A nanobody against Bruchini peroxiredoxin-5

Target, peroxiredoxin-5 from Bruchini (possibly a single domain of it): MIDPLELLETMDDIIATGSTLPSIALYEDTPEQKVFLSKTVVGKRVVIVGVPGAFTPDCTTIHLPGYVDHADILKEQGIDEIICISVNDPFVMKAWSTKLKASGKVRMLADTNAEFTLALGLACHLPVLGGVRSRRYSMVVYNEKVVHLKVEVDTSSLKCSLVEALEFPNLNII

Starting nanobody: QVQLVETGGGLVQPGGSLRLSCTASGFTLEYLTITWYRQAPGKQRELVAVIKRNDDKTNYTDSVRGRFTISRDNTKNMVYLQMNSLKPEDTAVYYCNVKGFDSWGQGTQVTVSS

Modelled complex:
């Protein structure tokens, strides 16, 4: 007999494909510059990349440079915006954008209180990084709806969320 | 910071009803999967009911199915647990929480006795 409490705890808690994005503020560059991705994605095809933290080694050396380097190709192939979200403050995200030379390539948005990440069901606990952080993922939003979501199995995994693993019609990354 | 607050508990006779409320400051509950737990003295905290983010699908532990109803009112940013046909074994402190949080509120005491 399956324990009823175990069954309840195994309910899917991650945002489903076909869902719209939560209407929760993110911050770009400064605490005064609010961005609502639920509005940003209207009429657009958008790639969203979630990371455990700005300036962390794998995010900074592999994950985000891949998206920065391929940004022009993705945009030629029908992607309107490429957005990175991290549970950090917007000043940290701006500094990280500068280090990665992401301006004009990847928008770097701060989920300062993790509210957006929690609403996606993609939060995790990383105490040495300050508490609640994001799992590593890539997401494609088209016509206001999540059409693909690929989540890494743990924070050290760099496979399905890489730019090379993106899937959508007419994509040619290679 | 997420802060969930439980209210609505009390003393009730067997067969009676109570409605518990879960509120939040600083977070929109509509986007969150909210779970009610309960803990009787000397027992482990157990999951009672869940309401899923966005689509409001619900599930219940077998001992409360058909008697308890979890619901949400997004205009008030509240989640409720309607408890009907209460039994002495429902006596516990009731908590609401978001999966993945490591802090618990004070809870609200429900006591069912004749």
């Amino acid at each position: 007999m399956i324990d009823p409490l175990e069954l309840l705890e195994t309910m899917d808690d991650i945002i489903a494909t076909g869902s719209t994005l939560p209407s929760i503020a993110l911050y770009e560059d400064t605490p005064e510059q609010k961005v609502f991705l639920s509005k940003t994605v209207v009429g657009k095809r958008v790639v969203i990349v979630g990371v455990p933290g700005a300036f962390t080694p794998d995010c900074t050396t592999i994950h985000l440079p891949g998206y920065v380097d391929h940004a022009d190709i993705l945009k030629e192939q029908g992607i309107d915006e490429i957005i990175c979200i991290s549970v950090n403050d917007p000043f940290v995200m701006k500094a990280w954008s500068t280090k990665l030379k992401a301006s004009g390539k990847v928008r770097m948005l701060a989920d300062t209180n993790a509210e957006f990440t929690l609403a996606l069901g993609l939060a995790c606990h990383l105490p040495v990084l300050g508490g609640v952080r994001s799992r590593r993922y890539s997401m494609v939003v088209y016509n206001e709806k999540v059409v693909h979501l690929k989540v890494e199995v743990d924070t050290s995994s760099l496979k399905c969320s890489l730019v090379e693993a993106l899937e959508f019609p007419n994509l040619n990354i290679i | 910071q997420v802060q969930l607050v439980e209210t609505g508990g009390g003393l009730v006779q067997p067969g009676g009803s109570l409605r518990l409320s879960c509120t939040a400051s600083g977070f929109t509950l509509e986007y969150l999967t909210i779970t009610w737990y309960r803990q009787a003295p000397g027992k482990q905290r157990e999951l009672v009911a869940v309401i899923k983010r966005n689509d409001d699908k619900t599930n219940y532990t077998d001992s409360v199915r058909g008697r308890f109803t979890i619901s949400r009112d997004n205009t008030k940013n509240m989640v409720y647990l309607q408890m009907n046909s209460l039994k002495p074994e429902d006596t516990a402190v009731y908590y609401c929480n978001v999966k993945g949080f490591d802090s618990w509120g004070q809870g609200t005491q429900v006591t069912v006795s004749s």

The site joined the target's N-terminal stretch, from Leu5 to Asp13, to a helix bearing Glu115, Leu118 and Ala119, with Ile24 and His125 nearby. The nanobody's CDR1 lay against that helix and the Ile24 loop, Arg53 of CDR2 spanned target Asp13 and Ala119, and CDR3 reached target Glu9, Leu118 and His125. Residues are numbered sequentially along each chain, not by an antibody scheme. All structures and effects on binding were computed, and none was tested by experiment.

Step 1. Y31D gave a poorer predicted binder than the starting design, which remained the current lead. Binder Tyr31 had rested against target Pro22, Ser23, Ile24 and Ala119 and hydrogen-bonded to the Ser23 backbone. The variant could not be placed reliably, but a charged aspartate was probably ill suited to this largely nonpolar patch.

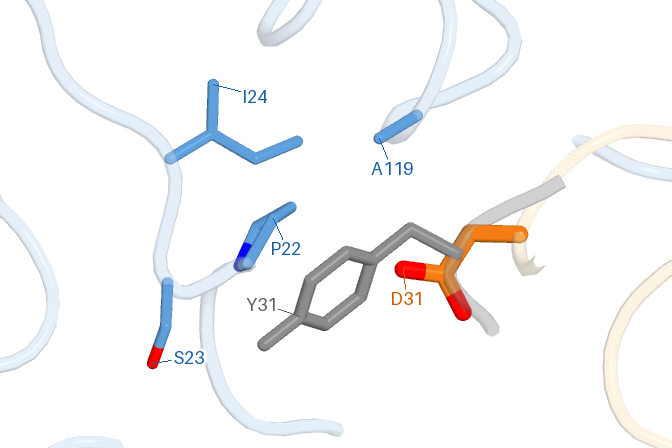
Y31D beside target Pro22, Ser23, Ile24 and Ala119, with the old side chain gray, the new one orange and target residues blue. In every panel, a dashed line is a polar contact in that particular model; the discussion ignores those that don't recur across predictions.

Step 2. With F101Y, predicted affinity rose sharply, and the variant became the current lead. Either ring lay against target Leu118, and the added hydroxyl showed no hydrogen bond to the target. Elsewhere, binder Asp102 gained contact with target Val132, while binder Tyr31 lost its bond to Ser23 and its contact with Ala119. These shifts did not explain so large a gain.

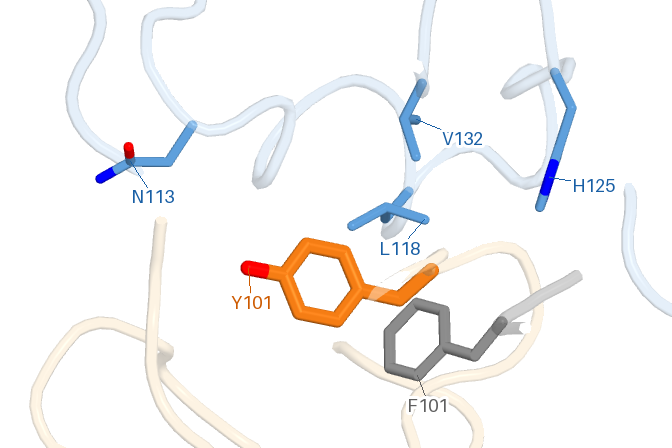
F101Y with target Asn113, Leu118, His125 and Val132.

Step 3. F27Y lowered predicted affinity and was not kept. Like the phenylalanine, binder Tyr27 touched target Glu115 and Leu118, and it also reached Asn113 and hydrogen-bonded to its backbone. The new bond may not have repaid the cost of taking the hydroxyl out of water.

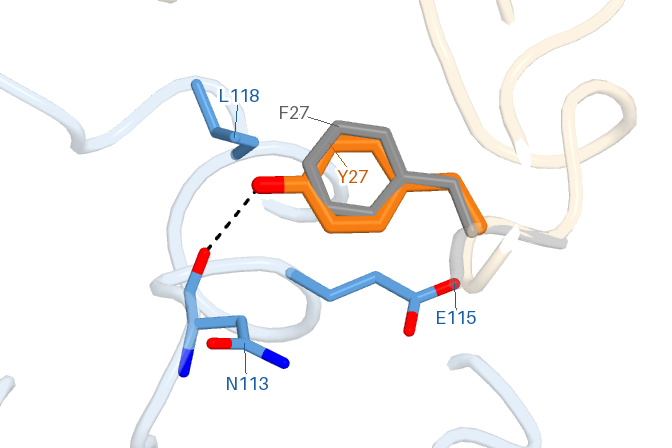
F27Y with target Asn113, Glu115 and Leu118.

Step 4. R53M made a poorer predicted binder than the current lead. Binder Arg53 had hydrogen-bonded to the backbones of target Asp13 and Ala119, formed a salt bridge with Asp13 and touched Leu120. Methionine retained only packing against Asp13 and Ala119. Since binder Lys99 took up a salt bridge to Asp13, the missing backbone bonds seemed the likelier cause.

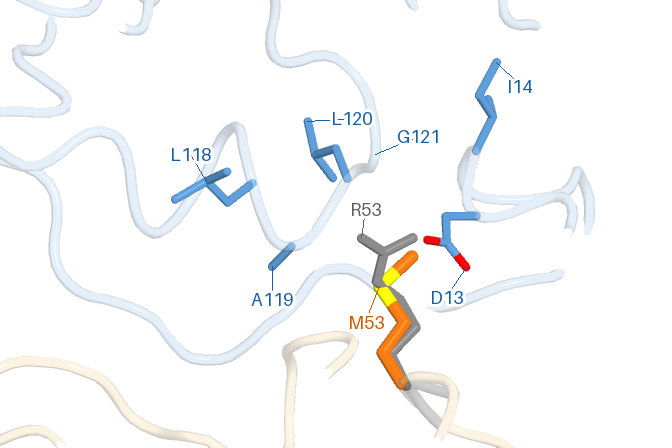
R53M among target Asp13, Ile14, Ala119 and Leu120.

Step 5. Predicted affinity fell steeply with T28I+Y101T. Binder Ile28 preserved the backbone hydrogen bond to target Glu115, and binder Thr101 met Leu118 and Val132. The binder's Tyr31 recovered its earlier contacts, but its Leu32, Val98 and Asp102 parted from target Ala119, Leu118 and Val132, respectively. Removing the ring may have unsettled the surrounding packing, although neither replacement was tried alone.

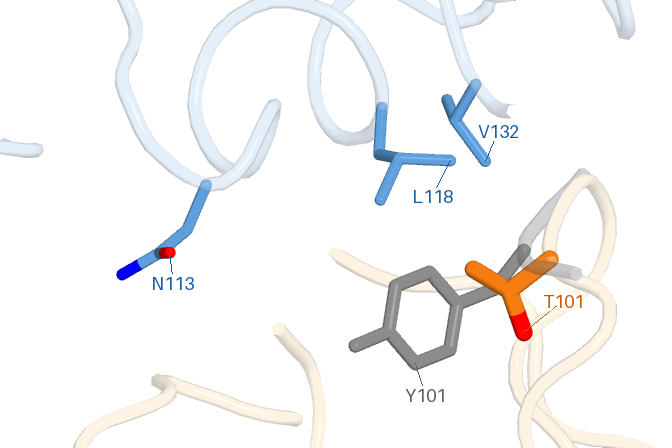
Y101T with target Asn113, Leu118 and Val132.

Step 6. R53Y+G100R produced a far poorer predicted binder, whose position on the target was uncertain. Tyrosine was unlikely to reproduce the polar network of binder Arg53. Binder Gly100 had only grazed target Leu118, Ala123, His125 and Val132, where an arginine may have lacked room. Either change could have accounted for the loss.

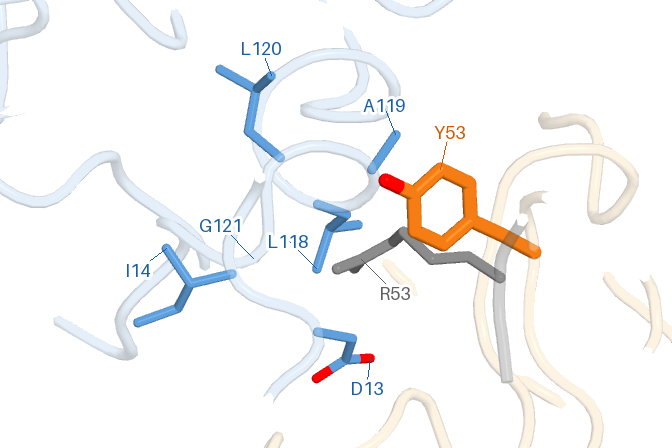
R53Y among target Asp13, Ile14, Ala119 and Leu120.

Step 7. K52R+N59Y raised predicted affinity, and both replacements joined F101Y in the current lead. Binder residue 52 exchanged a hydrogen bond to the target's Asp12 backbone for packing against Met11 and Asp13, while residue 59 moved from target Leu8 to Leu7 and Met11. The salt bridge to Asp13 passed from binder Arg53 to Lys99, and binder Leu47 and Lys99 gained contact with target Pro4 and Leu8, respectively. Fuller coverage of the N-terminal stretch plausibly helped, with the credit belonging to the pair.

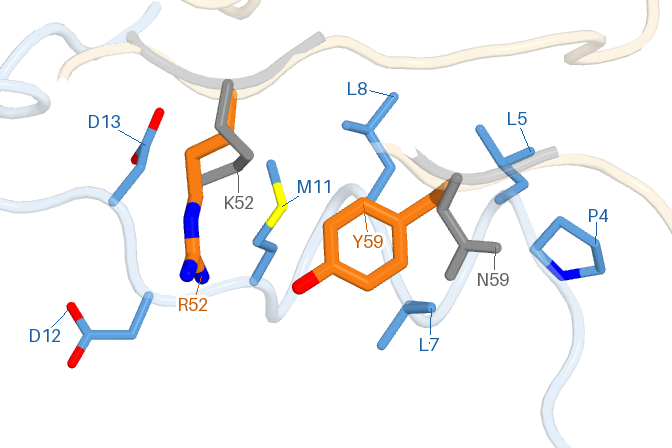
K52R+N59Y along target Leu7, Leu8, Met11, Asp12 and Asp13.

Step 8. After T28Y+T33N, predicted affinity fell far below that of the current lead. Binder Thr28 had made a backbone hydrogen bond to target Glu115, and binder Thr33 had bonded to target Asp13. Asparagine may have missed the geometry of the latter bond, or tyrosine may have been too bulky, but no dependable model of the complex emerged to distinguish the two.

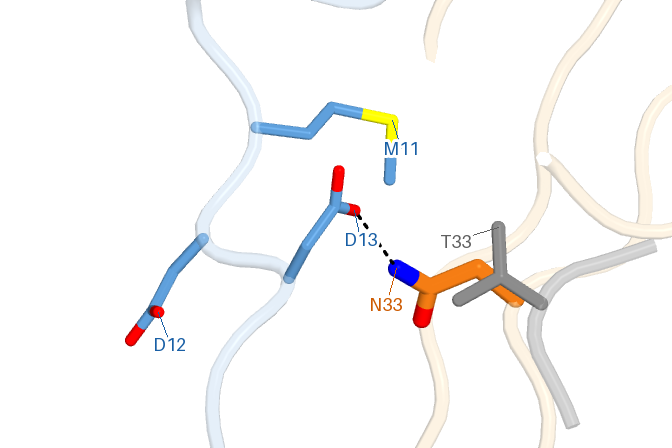
T33N with target Met11, Asp12 and Asp13.

Step 9. The L32F+D102S variant was a much poorer predicted binder and had no well-defined placement. Binder Leu32 had fitted against target Leu118 and Ala119, while binder Asp102 had touched His125 and Val132 and bonded to the Val132 backbone. A larger ring could have crowded the helix, and a shorter serine could have fallen short of that backbone.

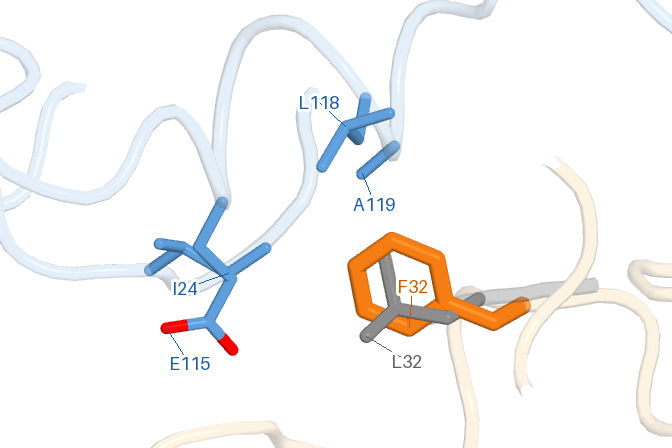
L32F with target Ile24, Glu115, Leu118 and Ala119.

Step 10. G100V caused a large fall in predicted affinity. Where glycine had merely brushed target Leu118 and Val132, valine pressed against Ala123, Cys124, His125 and Val132. Contacts shifted elsewhere too: binder Arg53 regained its salt bridge, for example, but binder Val2, Tyr31 and Leu32 lost target Asn113, Ser23 and Ala119, respectively. The branched side chain may have wedged the surfaces out of register or disfavored a loop shape open to glycine.

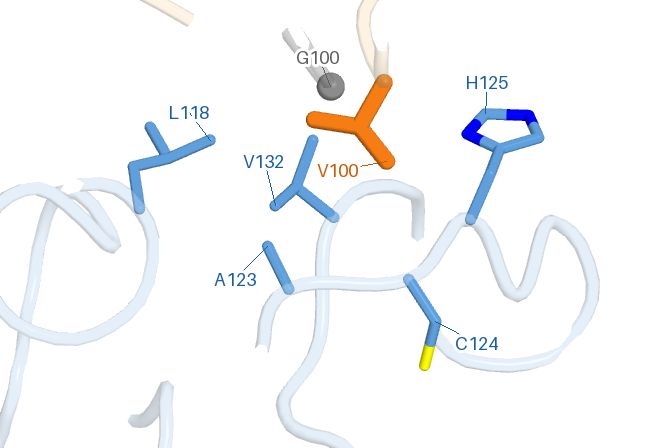
G100V with target Leu118, Ala123, Cys124, His125 and Val132.

Step 11. F27Y+Y101R yielded a poorer predicted binder. Binder Tyr27 again bonded to the target's Asn113 backbone, and binder Arg101, like the tyrosine in the current lead, only skimmed Leu118 and Val132. Binder Asp102 switched its hydrogen bond from the target's Val132 backbone to His125. F27Y had already been unfavorable alone, so the arginine's share was unclear.

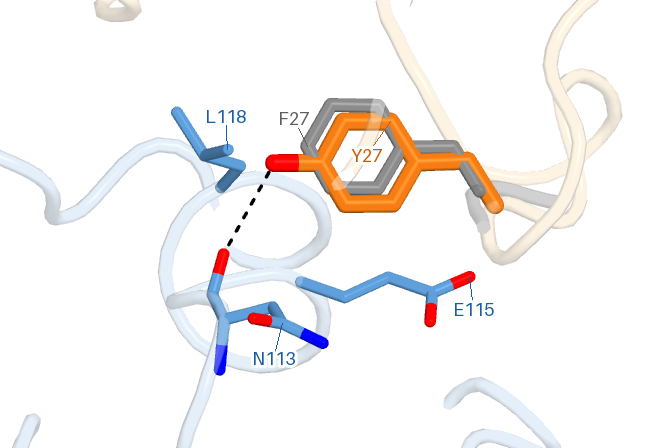
F27Y beside target Asn113, Glu115 and Leu118.

Step 12. Predicted affinity rose with Y31L+Y59R, which became the current lead. Binder Leu31 kept contact with target Ile24 but gave up Pro22 and Ser23. Binder Arg59 stayed against target Met11 and traded packing on Leu7 for a hydrogen bond to its backbone. Binder Val2, Leu47 and Lys99 also shed contacts. The new bond or a neater fit at Ile24 may have outweighed these losses, but the two replacements were not separated.

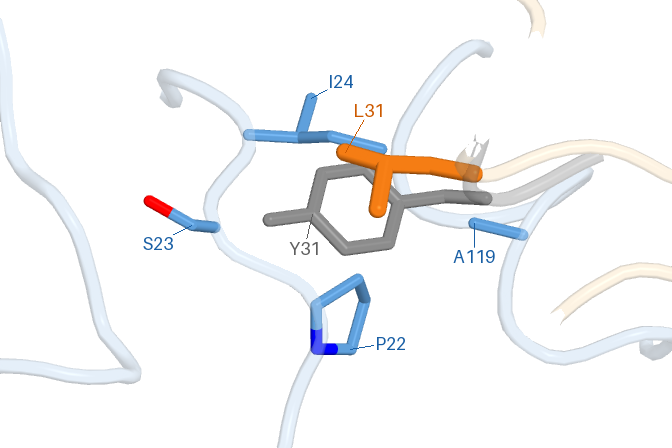
Y31L with target Pro22, Ser23, Ile24 and Ala119.

Step 13. R53G+K99N gave a far poorer predicted binder that could not be positioned with confidence. Binder Arg53 had linked the backbones of target Asp13 and Ala119, while binder Lys99 had bonded to the Met11 backbone and paired with the Asp13 carboxylate. Losing both long, positive side chains probably left this acidic loop poorly engaged.

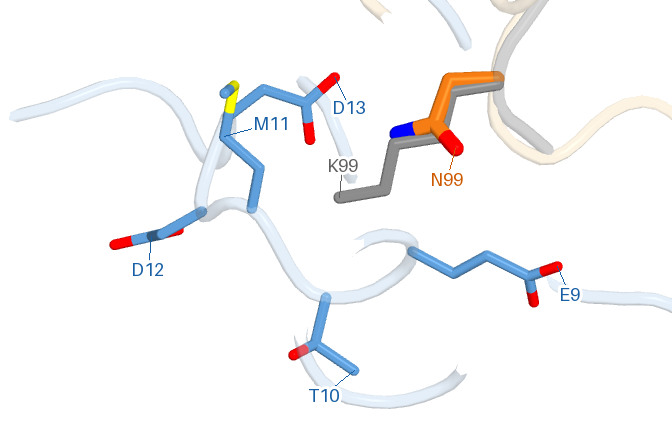
K99N laid onto the earlier design's pose, with target Glu9, Met11, Asp12 and Asp13.

Step 14. With K99I alone, predicted affinity fell sharply. No reliable bound arrangement was found, but isoleucine could supply neither the lysine's salt bridge to target Asp13 nor its side-chain bond to the Met11 backbone. Binder Lys99 thus appeared important even with Arg53 in place.

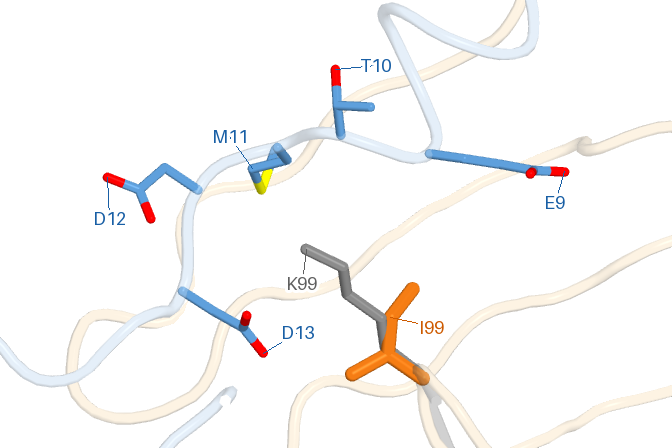
K99I laid onto the earlier design's pose, with target Glu9, Met11, Asp12 and Asp13.

Step 15. T28P+G100N made a much poorer predicted binder. Proline, which has no backbone amide hydrogen, lost the bond to target Glu115 and made no lasting contact. Binder Asn100 bonded to the target's Ala123 backbone, and binder Gln1, Phe27 and Tyr101 gained contacts, yet binder Leu32 left target Ala119 and binder Asp102 left Val132. Either the broken CDR1 bond or the added bulk in CDR3 could have been responsible.

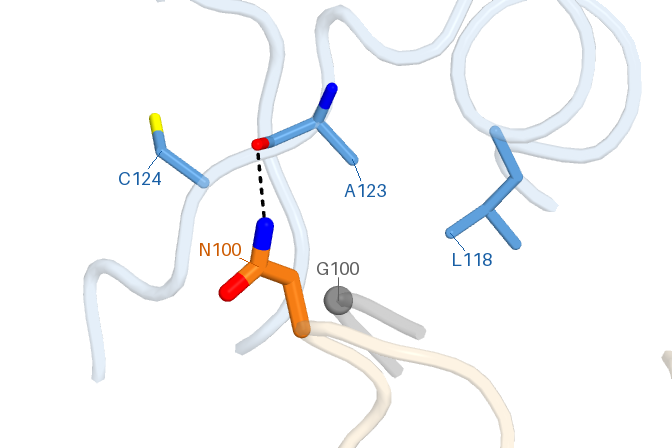
G100N with target Leu118, Ala123 and Cys124.

The best design was the lead from step 12, carrying Y31L+K52R+N59R+F101Y relative to the start. It was a far better predicted binder than the starting nanobody, and its interface was modeled with confidence.

Final sequence: QVQLVETGGGLVQPGGSLRLSCTASGFTLELLTITWYRQAPGKQRELVAVIRRNDDKTRYTDSVRGRFTISRDNTKNMVYLQMNSLKPEDTAVYYCNVKGYDSWGQGTQVTVSS

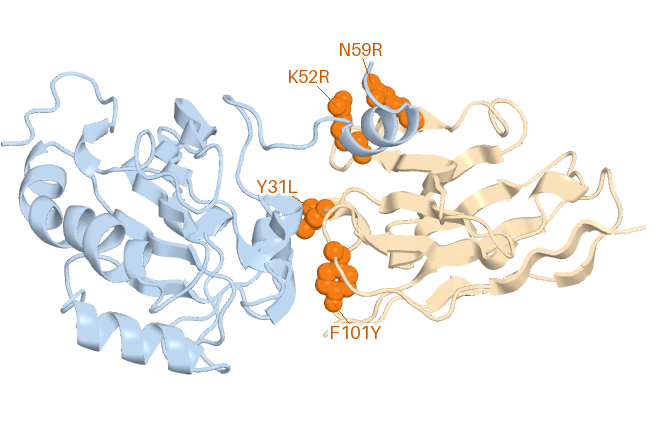
The whole final complex, with the target pale blue, the binder pale orange and the side chains that differ from the start as orange spheres.

Along the target's stretch from Leu7 to Asp13, the predictions favored long, positive side chains able to donate hydrogen bonds to its backbone. Single replacements supported binder Arg53 and Lys99, whereas Arg52 and Arg59 each arrived as half of a favorable pair. Binder Thr33 added a hydrogen bond to target Asp13. Around target Ile24, Leu118 and Ala119, the favored binder side chains were aliphatic or aromatic: Phe27, Leu31, Leu32 and especially Tyr101. Binder Thr28 and Asp102 completed the interface with hydrogen bonds to target Glu115 and Val132, though neither was varied alone.

The predictions argued against aspartate at binder position 31, tyrosine at 27, and uncharged residues at 53 or 99. They also favored keeping Gly100, since every variant with a side chain there fared far worse. Extra contacts at positions 27 and 100 were not enough to raise predicted affinity.